User: The target is an HTH hxlR-type domain-containing protein from Bacteroidota.

Target sequence: MKSTTPENTKEKTDCAVTFCMAQIGGKWKPIILFRISKGTNRFTGLLKEISGINRQMLSKQLKELEKSGILERKLFPEIPPRVEYSLTPFGKSLLSVIQSMNRWGIKHQTKKKTKSAQSTNQLPLFD

Starting nanobody: EVQLVESGGGVVQPGGSLRLSCAASGFTLSRYLNYWYRQAAGIERELIAAIGPDGSTNYVDSVKGRFTISRDNSENTMYLQMNSLRAEDTGLYYCATKKYGFDDRPTEYWGQGTLVTVSS

Expert: All structures and binding outcomes here are computed predictions, not measurements.

User: Would S56L/F102Y leave the nanobody binding the target any differently from the starting template?

Expert: Yes, more strongly, by prediction, so this mutant becomes the template. Binder L56 rests against target P77, as serine did. Binder Y102 keeps phenylalanine's packing on target S59, L62, K63 and E66 and its backbone hydrogen bond to Y85. It trades packing on R73 for Y85 and adds a hydrogen bond to E66, a natural partner for a hydroxyl. Either mutation could supply the gain.

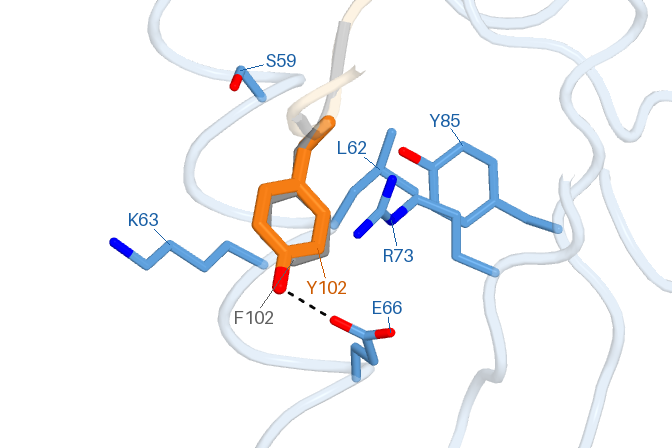
F102Y beside target S59, L62, K63, E66, R73 and Y85, with the old side chain gray, the new orange and target residues blue. Dashes in these pictures mark polar contacts in a single prediction; the text follows the consensus of the predictions, so the two can differ.

User: Briefly: Y100F/D103M and binding?

Expert: It is predicted to impair it greatly, so the template stays. Binder Y100 lies against target P81 and V83, with a backbone hydrogen bond to R73, while binder D103 meets target F43. The mutant cannot be placed reliably, so contacts cannot say which change hurts.

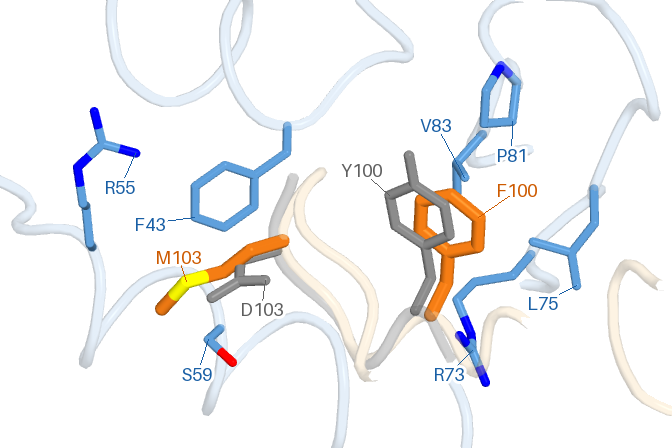
Y100F/D103M with target F43, R55, R73, P81 and V83.

User: What's L33I/Y100F/G101L likely to do to binding?

Expert: Likely diminish it, the prediction says, so it is dropped. Binder L33 touches target L75, F76, P77 and P81, and binder G101 makes a backbone hydrogen bond to target R73. Different branching at 33 or bulk at 101 might disturb that fit, but there is no dependable pose to check.

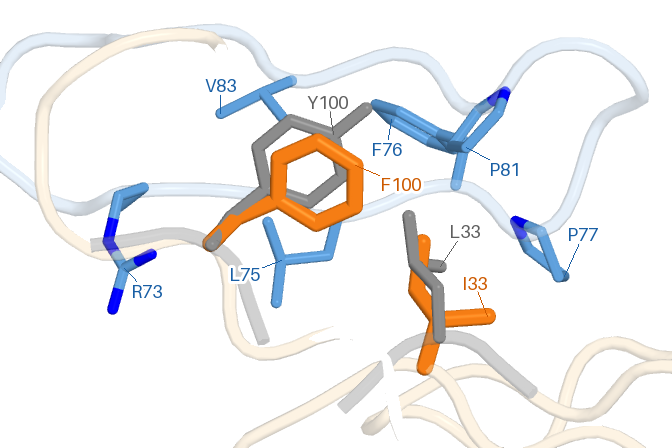
Y100F and L33I with target R73, L75, F76, P77, P81 and V83.

User: Were the binder to carry Y100Q/Y102W, how would it fare relative to the template?

Expert: Far worse, as modelled, and the template stands. Glutamine removes the ring lying against target P81 and V83, while tryptophan enlarges the one beside target L62 and E66. The mutant's placement is uncertain, leaving the cause open.

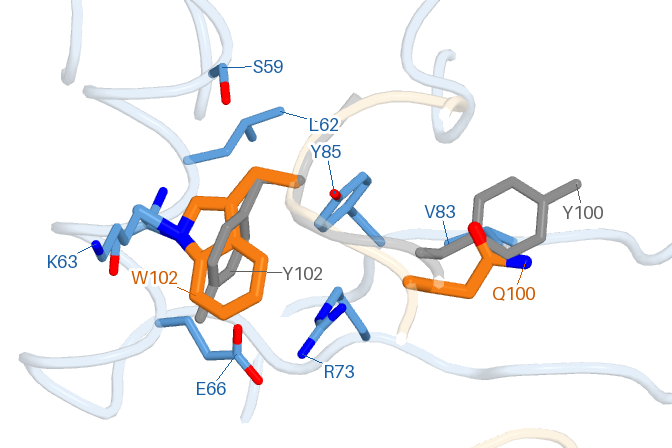
Y100Q/Y102W with target L62, E66, R73, V83 and Y85.

User: Give me a call on Y100F alone: keep, cut, or indifferent?

Expert: Keep; predicted binding improves. Binder F100 retains the backbone bond to target R73 and the packing on P81 and V83, and adds L75. Binder K98 also reaches target P81. Shedding the hydroxyl probably suits this nonpolar patch, which suggests that the companion mutations caused the earlier losses involving Y100F.

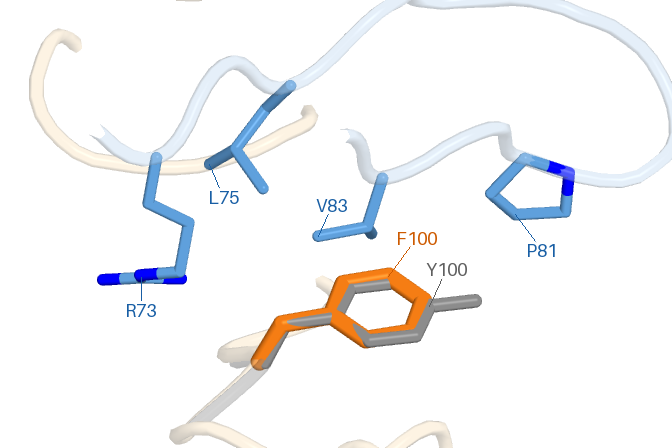
Y100F with target R73, L75, P81 and V83.

User: Would K99V/G101E/P106Y bind any differently from the template?

Expert: Yes, more strongly in the prediction, and all three carry forward. Binder positions 99 and 106 have no lasting target contact before or after, and E101 keeps glycine's backbone bond to target R73. Binder D103 gains packing on target R55, while binder D104 loses its salt bridge to R55 and its contacts with target F43 and T44. These shifts do not readily explain the gain.

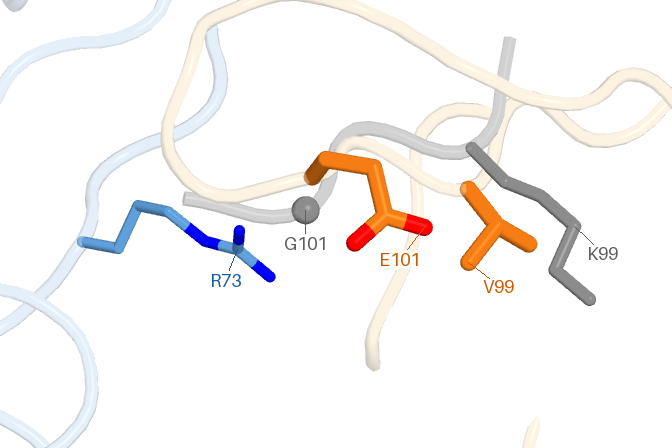
G101E and K99V with target R73.

User: Briefly: Y35R/K98L and binding?

Expert: It improves computed binding, giving a new template. Binder R35 only grazes target E78 and P81, much as tyrosine grazed P81, and L98 touches P81 less than lysine did. The benefit may be indirect: binder N58 and Y106 now settle against target P77 and P81, respectively, and binder R105 is no longer close to the similarly charged target R55. Binder L33, however, loses target F76 and P81.

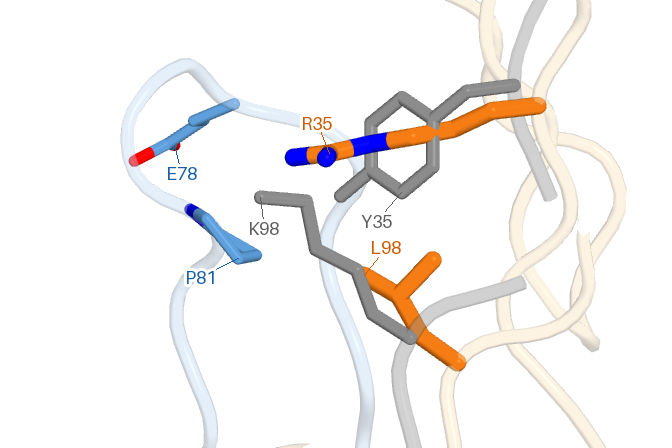
Y35R/K98L with target E78 and P81.

User: What's P53K/N58R/Y102D likely to do to binding?

Expert: It is expected to diminish it sharply, so nothing carries forward. In the template, binder P53 touches target L75, binder N58 hydrogen-bonds to the backbone of target P77, and binder Y102 lies against the target helix bearing L62 and E66. All three become charged, and aspartate could repel E66, though no trustworthy pose emerges to show it.

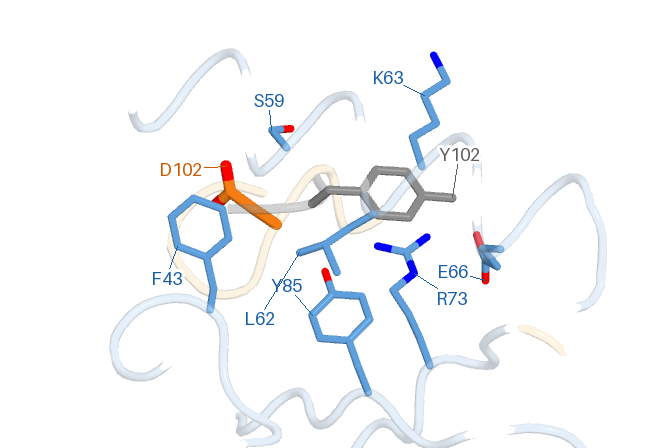
Y102D, with the mutant laid onto the template's pose, beside target F43, L62, K63, E66, R73 and Y85.

User: Were the binder to carry A50L/G52T, how would it fare?

Expert: Worse than the template, by prediction, so both are set aside. Binder L50 still meets target P77, and T52 presses on target F76 and P77, where glycine only brushed L75 and P77. But binder L33 exchanges target L75 and P77 for P81, and binder L56 loses target F76. The added bulk seems to displace neighboring contacts.

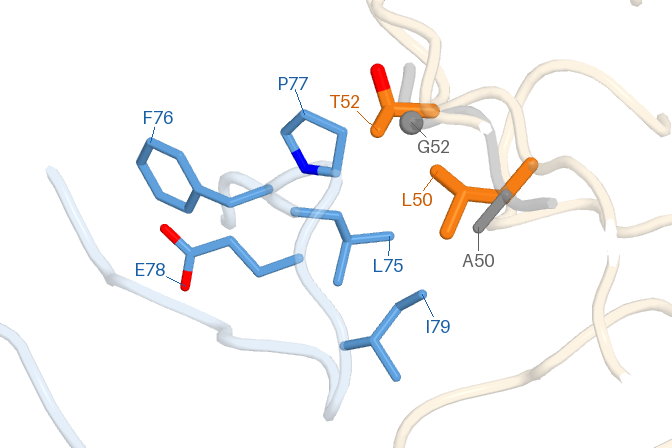
A50L/G52T with target L75, F76, P77, E78 and I79.

User: Your call on N58R/Y102D: keep, cut, or indifferent?

Expert: Cut; modelled binding worsens greatly. Binder R58 still touches target P77 but loses the hydrogen bond to its backbone. Binder D102 leaves tyrosine's site for target F43 and a salt bridge with R55. Binder D103 gains contacts, including a salt bridge to target R42, but binder E101 loses its bond to target R73 and binder A50 loses P77. New charge pairs apparently cannot make up for the lost packing and hydrogen bonds.

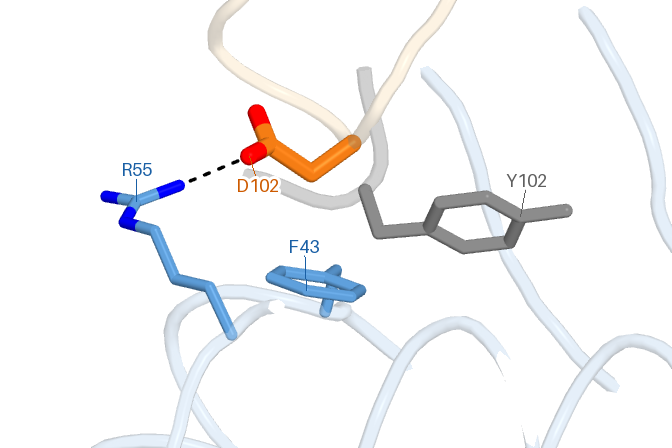
Y102D, with the old binder laid onto the new pose, beside target F43 and R55.

User: Would D54S/Y102K change how the binder holds the target?

Expert: Yes, it is predicted to bind far more weakly, so the template remains. Binder position 54 has no stable contact either way. Binder K102 keeps target S59, K63 and the backbone bond to Y85, and forms a salt bridge with E66. Yet it gives up packing on L62, E66, R73 and Y85 and brings positive charge near R73, which plausibly explains the drop.

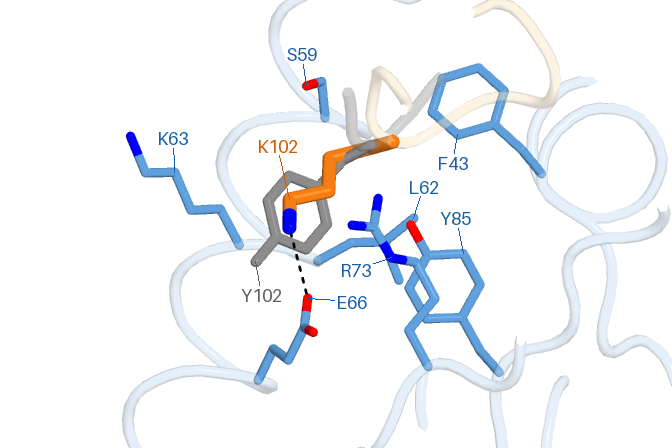
Y102K with target S59, L62, K63, E66, R73 and Y85.

User: Briefly: F100T and binding?

Expert: It impairs predicted binding, so F100 stays. Threonine preserves the backbone bond to target R73 and adds another hydrogen bond to it, but of target L75, P81 and V83 it reaches only V83. Covering that nonpolar patch appears to matter more than the extra polar bond.

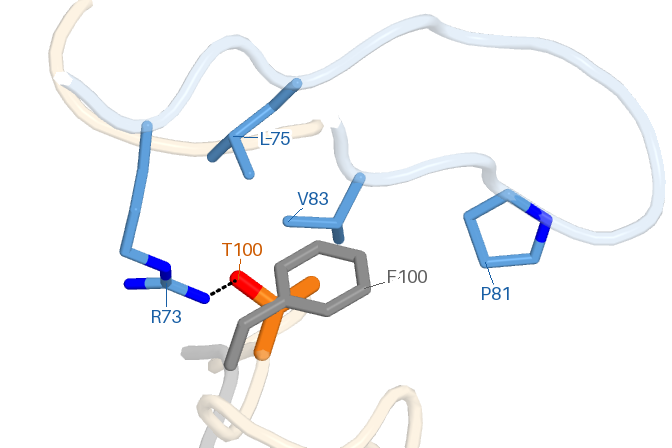
F100T with target R73, L75, P81 and V83.

User: What's D54N likely to do to binding?

Expert: Likely nothing; computed binding is about the same, and the template keeps D54. The aspartate has no persistent target contact, and asparagine merely skims target L75 and F76, so the charge here seems to matter little.

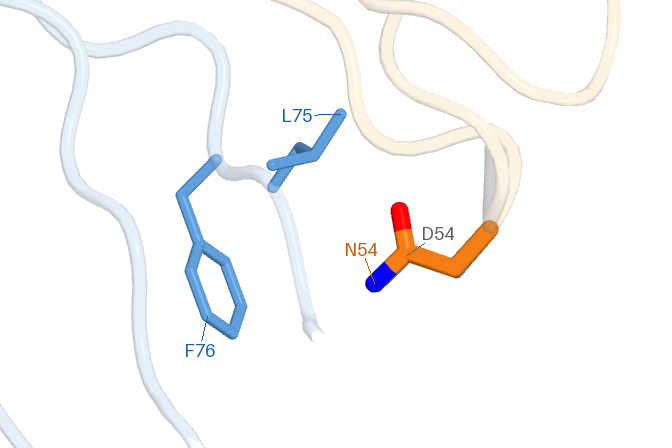
D54N with target L75 and F76.

User: Were the binder to carry R31Y/Y102W, how would it compare with the template?

Expert: Better, according to the prediction, and both are adopted. Binder position 31 only brushes target L75 with either residue. Binder W102 keeps tyrosine's packing on target S59, L62, K63, R73 and Y85, and the backbone bond to Y85. It no longer packs against E66 but still hydrogen-bonds to it. The indole, broader and still a donor, may fit better, though its effect is not isolated. This points to glutamine as the likelier problem in Y100Q/Y102W.

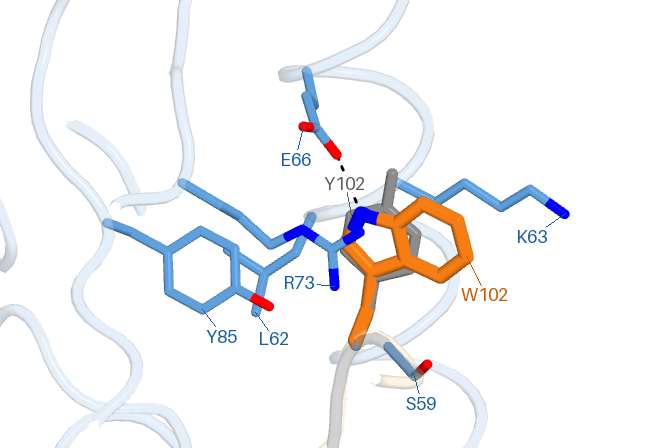
Y102W with target S59, L62, K63, E66, R73 and Y85.

User: Give me a call on F100N/D103I/Y106F: keep, cut, or indifferent?

Expert: Cut; expected binding falls steeply. In the template, binder D103 lies against target F43 and R55, with a salt bridge and a backbone hydrogen bond to R55, and binder Y106 touches target P81. Isoleucine cannot form that bridge, and asparagine lacks the nonpolar ring of F100. Both are plausible causes, but the mutant's pose is too uncertain to tell.

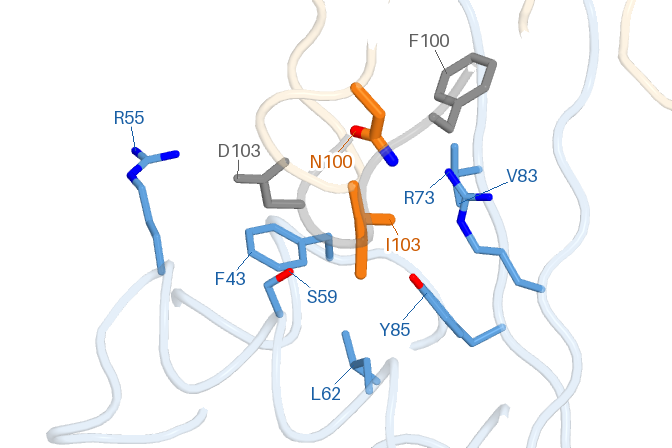
D103I and F100N with target F43, R55, R73, V83 and Y85.

User: Would R35N/I51W bind any differently from the template?

Expert: Yes, more weakly as modelled, so neither is kept. Binder N35 loses arginine's faint contacts with target E78 and P81, and W51, like isoleucine, hardly reaches target P77. Binder N58 loses its packing on P77, while binder L33 gains target F76. These small shifts leave the cause unclear.

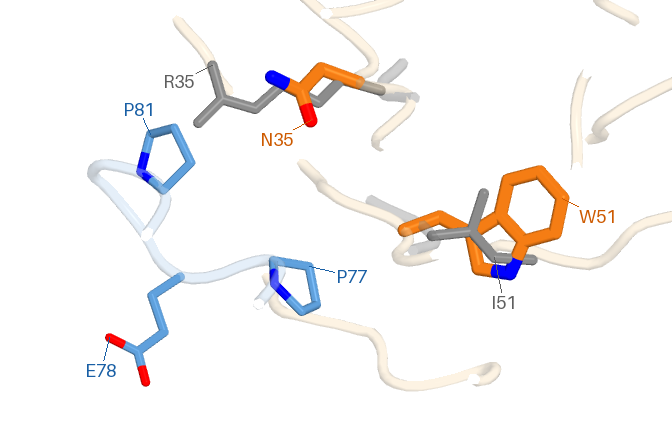
R35N/I51W with target P77, E78 and P81.

User: Briefly: A50L/F100Y and binding?

Expert: It severely impairs predicted binding, and the template is unchanged. Leucine adds bulk where binder A50 meets target P77, and tyrosine returns a hydroxyl to the ring beside target L75, P81 and V83. Both fit earlier trends, but without a reliable pose the size of the loss is unexplained.

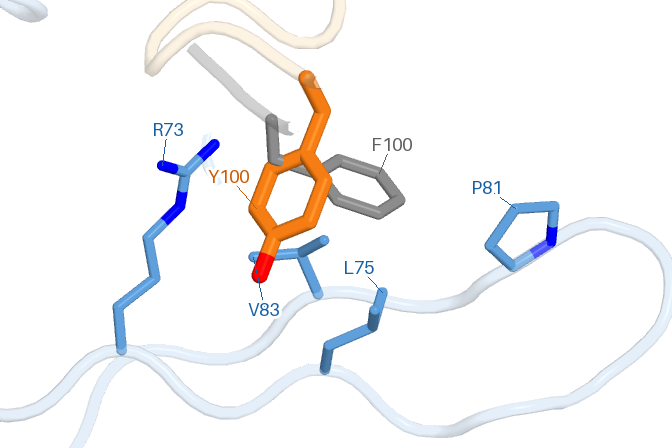
F100Y with target R73, L75, P81 and V83.

User: Which design comes out best overall?

Expert: The one carrying R31Y/Y35R/S56L/K98L/K99V/Y100F/G101E/F102W/P106Y. It is predicted to bind far better than the start, with a confidently modelled interface.

Final sequence: EVQLVESGGGVVQPGGSLRLSCAASGFTLSYYLNRWYRQAAGIERELIAAIGPDGLTNYVDSVKGRFTISRDNSENTMYLQMNSLRAEDTGLYYCATLVFEWDDRYTEYWGQGTLVTVSS

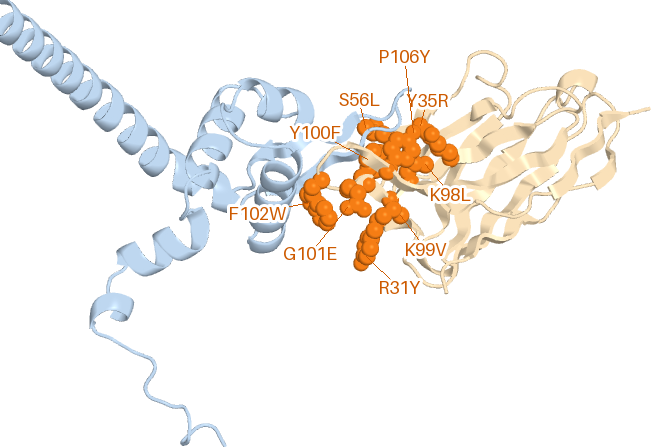
The whole final complex, with the target pale blue, the binder pale orange and side chains that differ from the start as orange spheres.

User: What does this target want from a binder?

Expert: The predictions favor two aromatic anchors in the binder's CDR3. At 100, they prefer phenylalanine, covering target L75, P81 and V83. At 102, they favor a ring with a hydrogen-bond donor, tyrosine or tryptophan, lying against target S59, L62, K63, R73 and Y85 and bonding to E66. Backbone hydrogen bonds to target R73 and Y85 secure this loop, and an aspartate at binder 103 pairs with target R55.

Along the target stretch from L75 to I79, they favor nonpolar contacts from binder L33, L47, A50, P53 and L56, with binder N58 bonding to the backbone of target P77.

They disfavor small polar residues at binder 100 and, judging from combined mutations, either charge at 102, nonpolar replacements for D103, and added bulk at 50 and 52. In these mutants, a new hydrogen bond or salt bridge is not predicted to repay the loss of an aromatic anchor.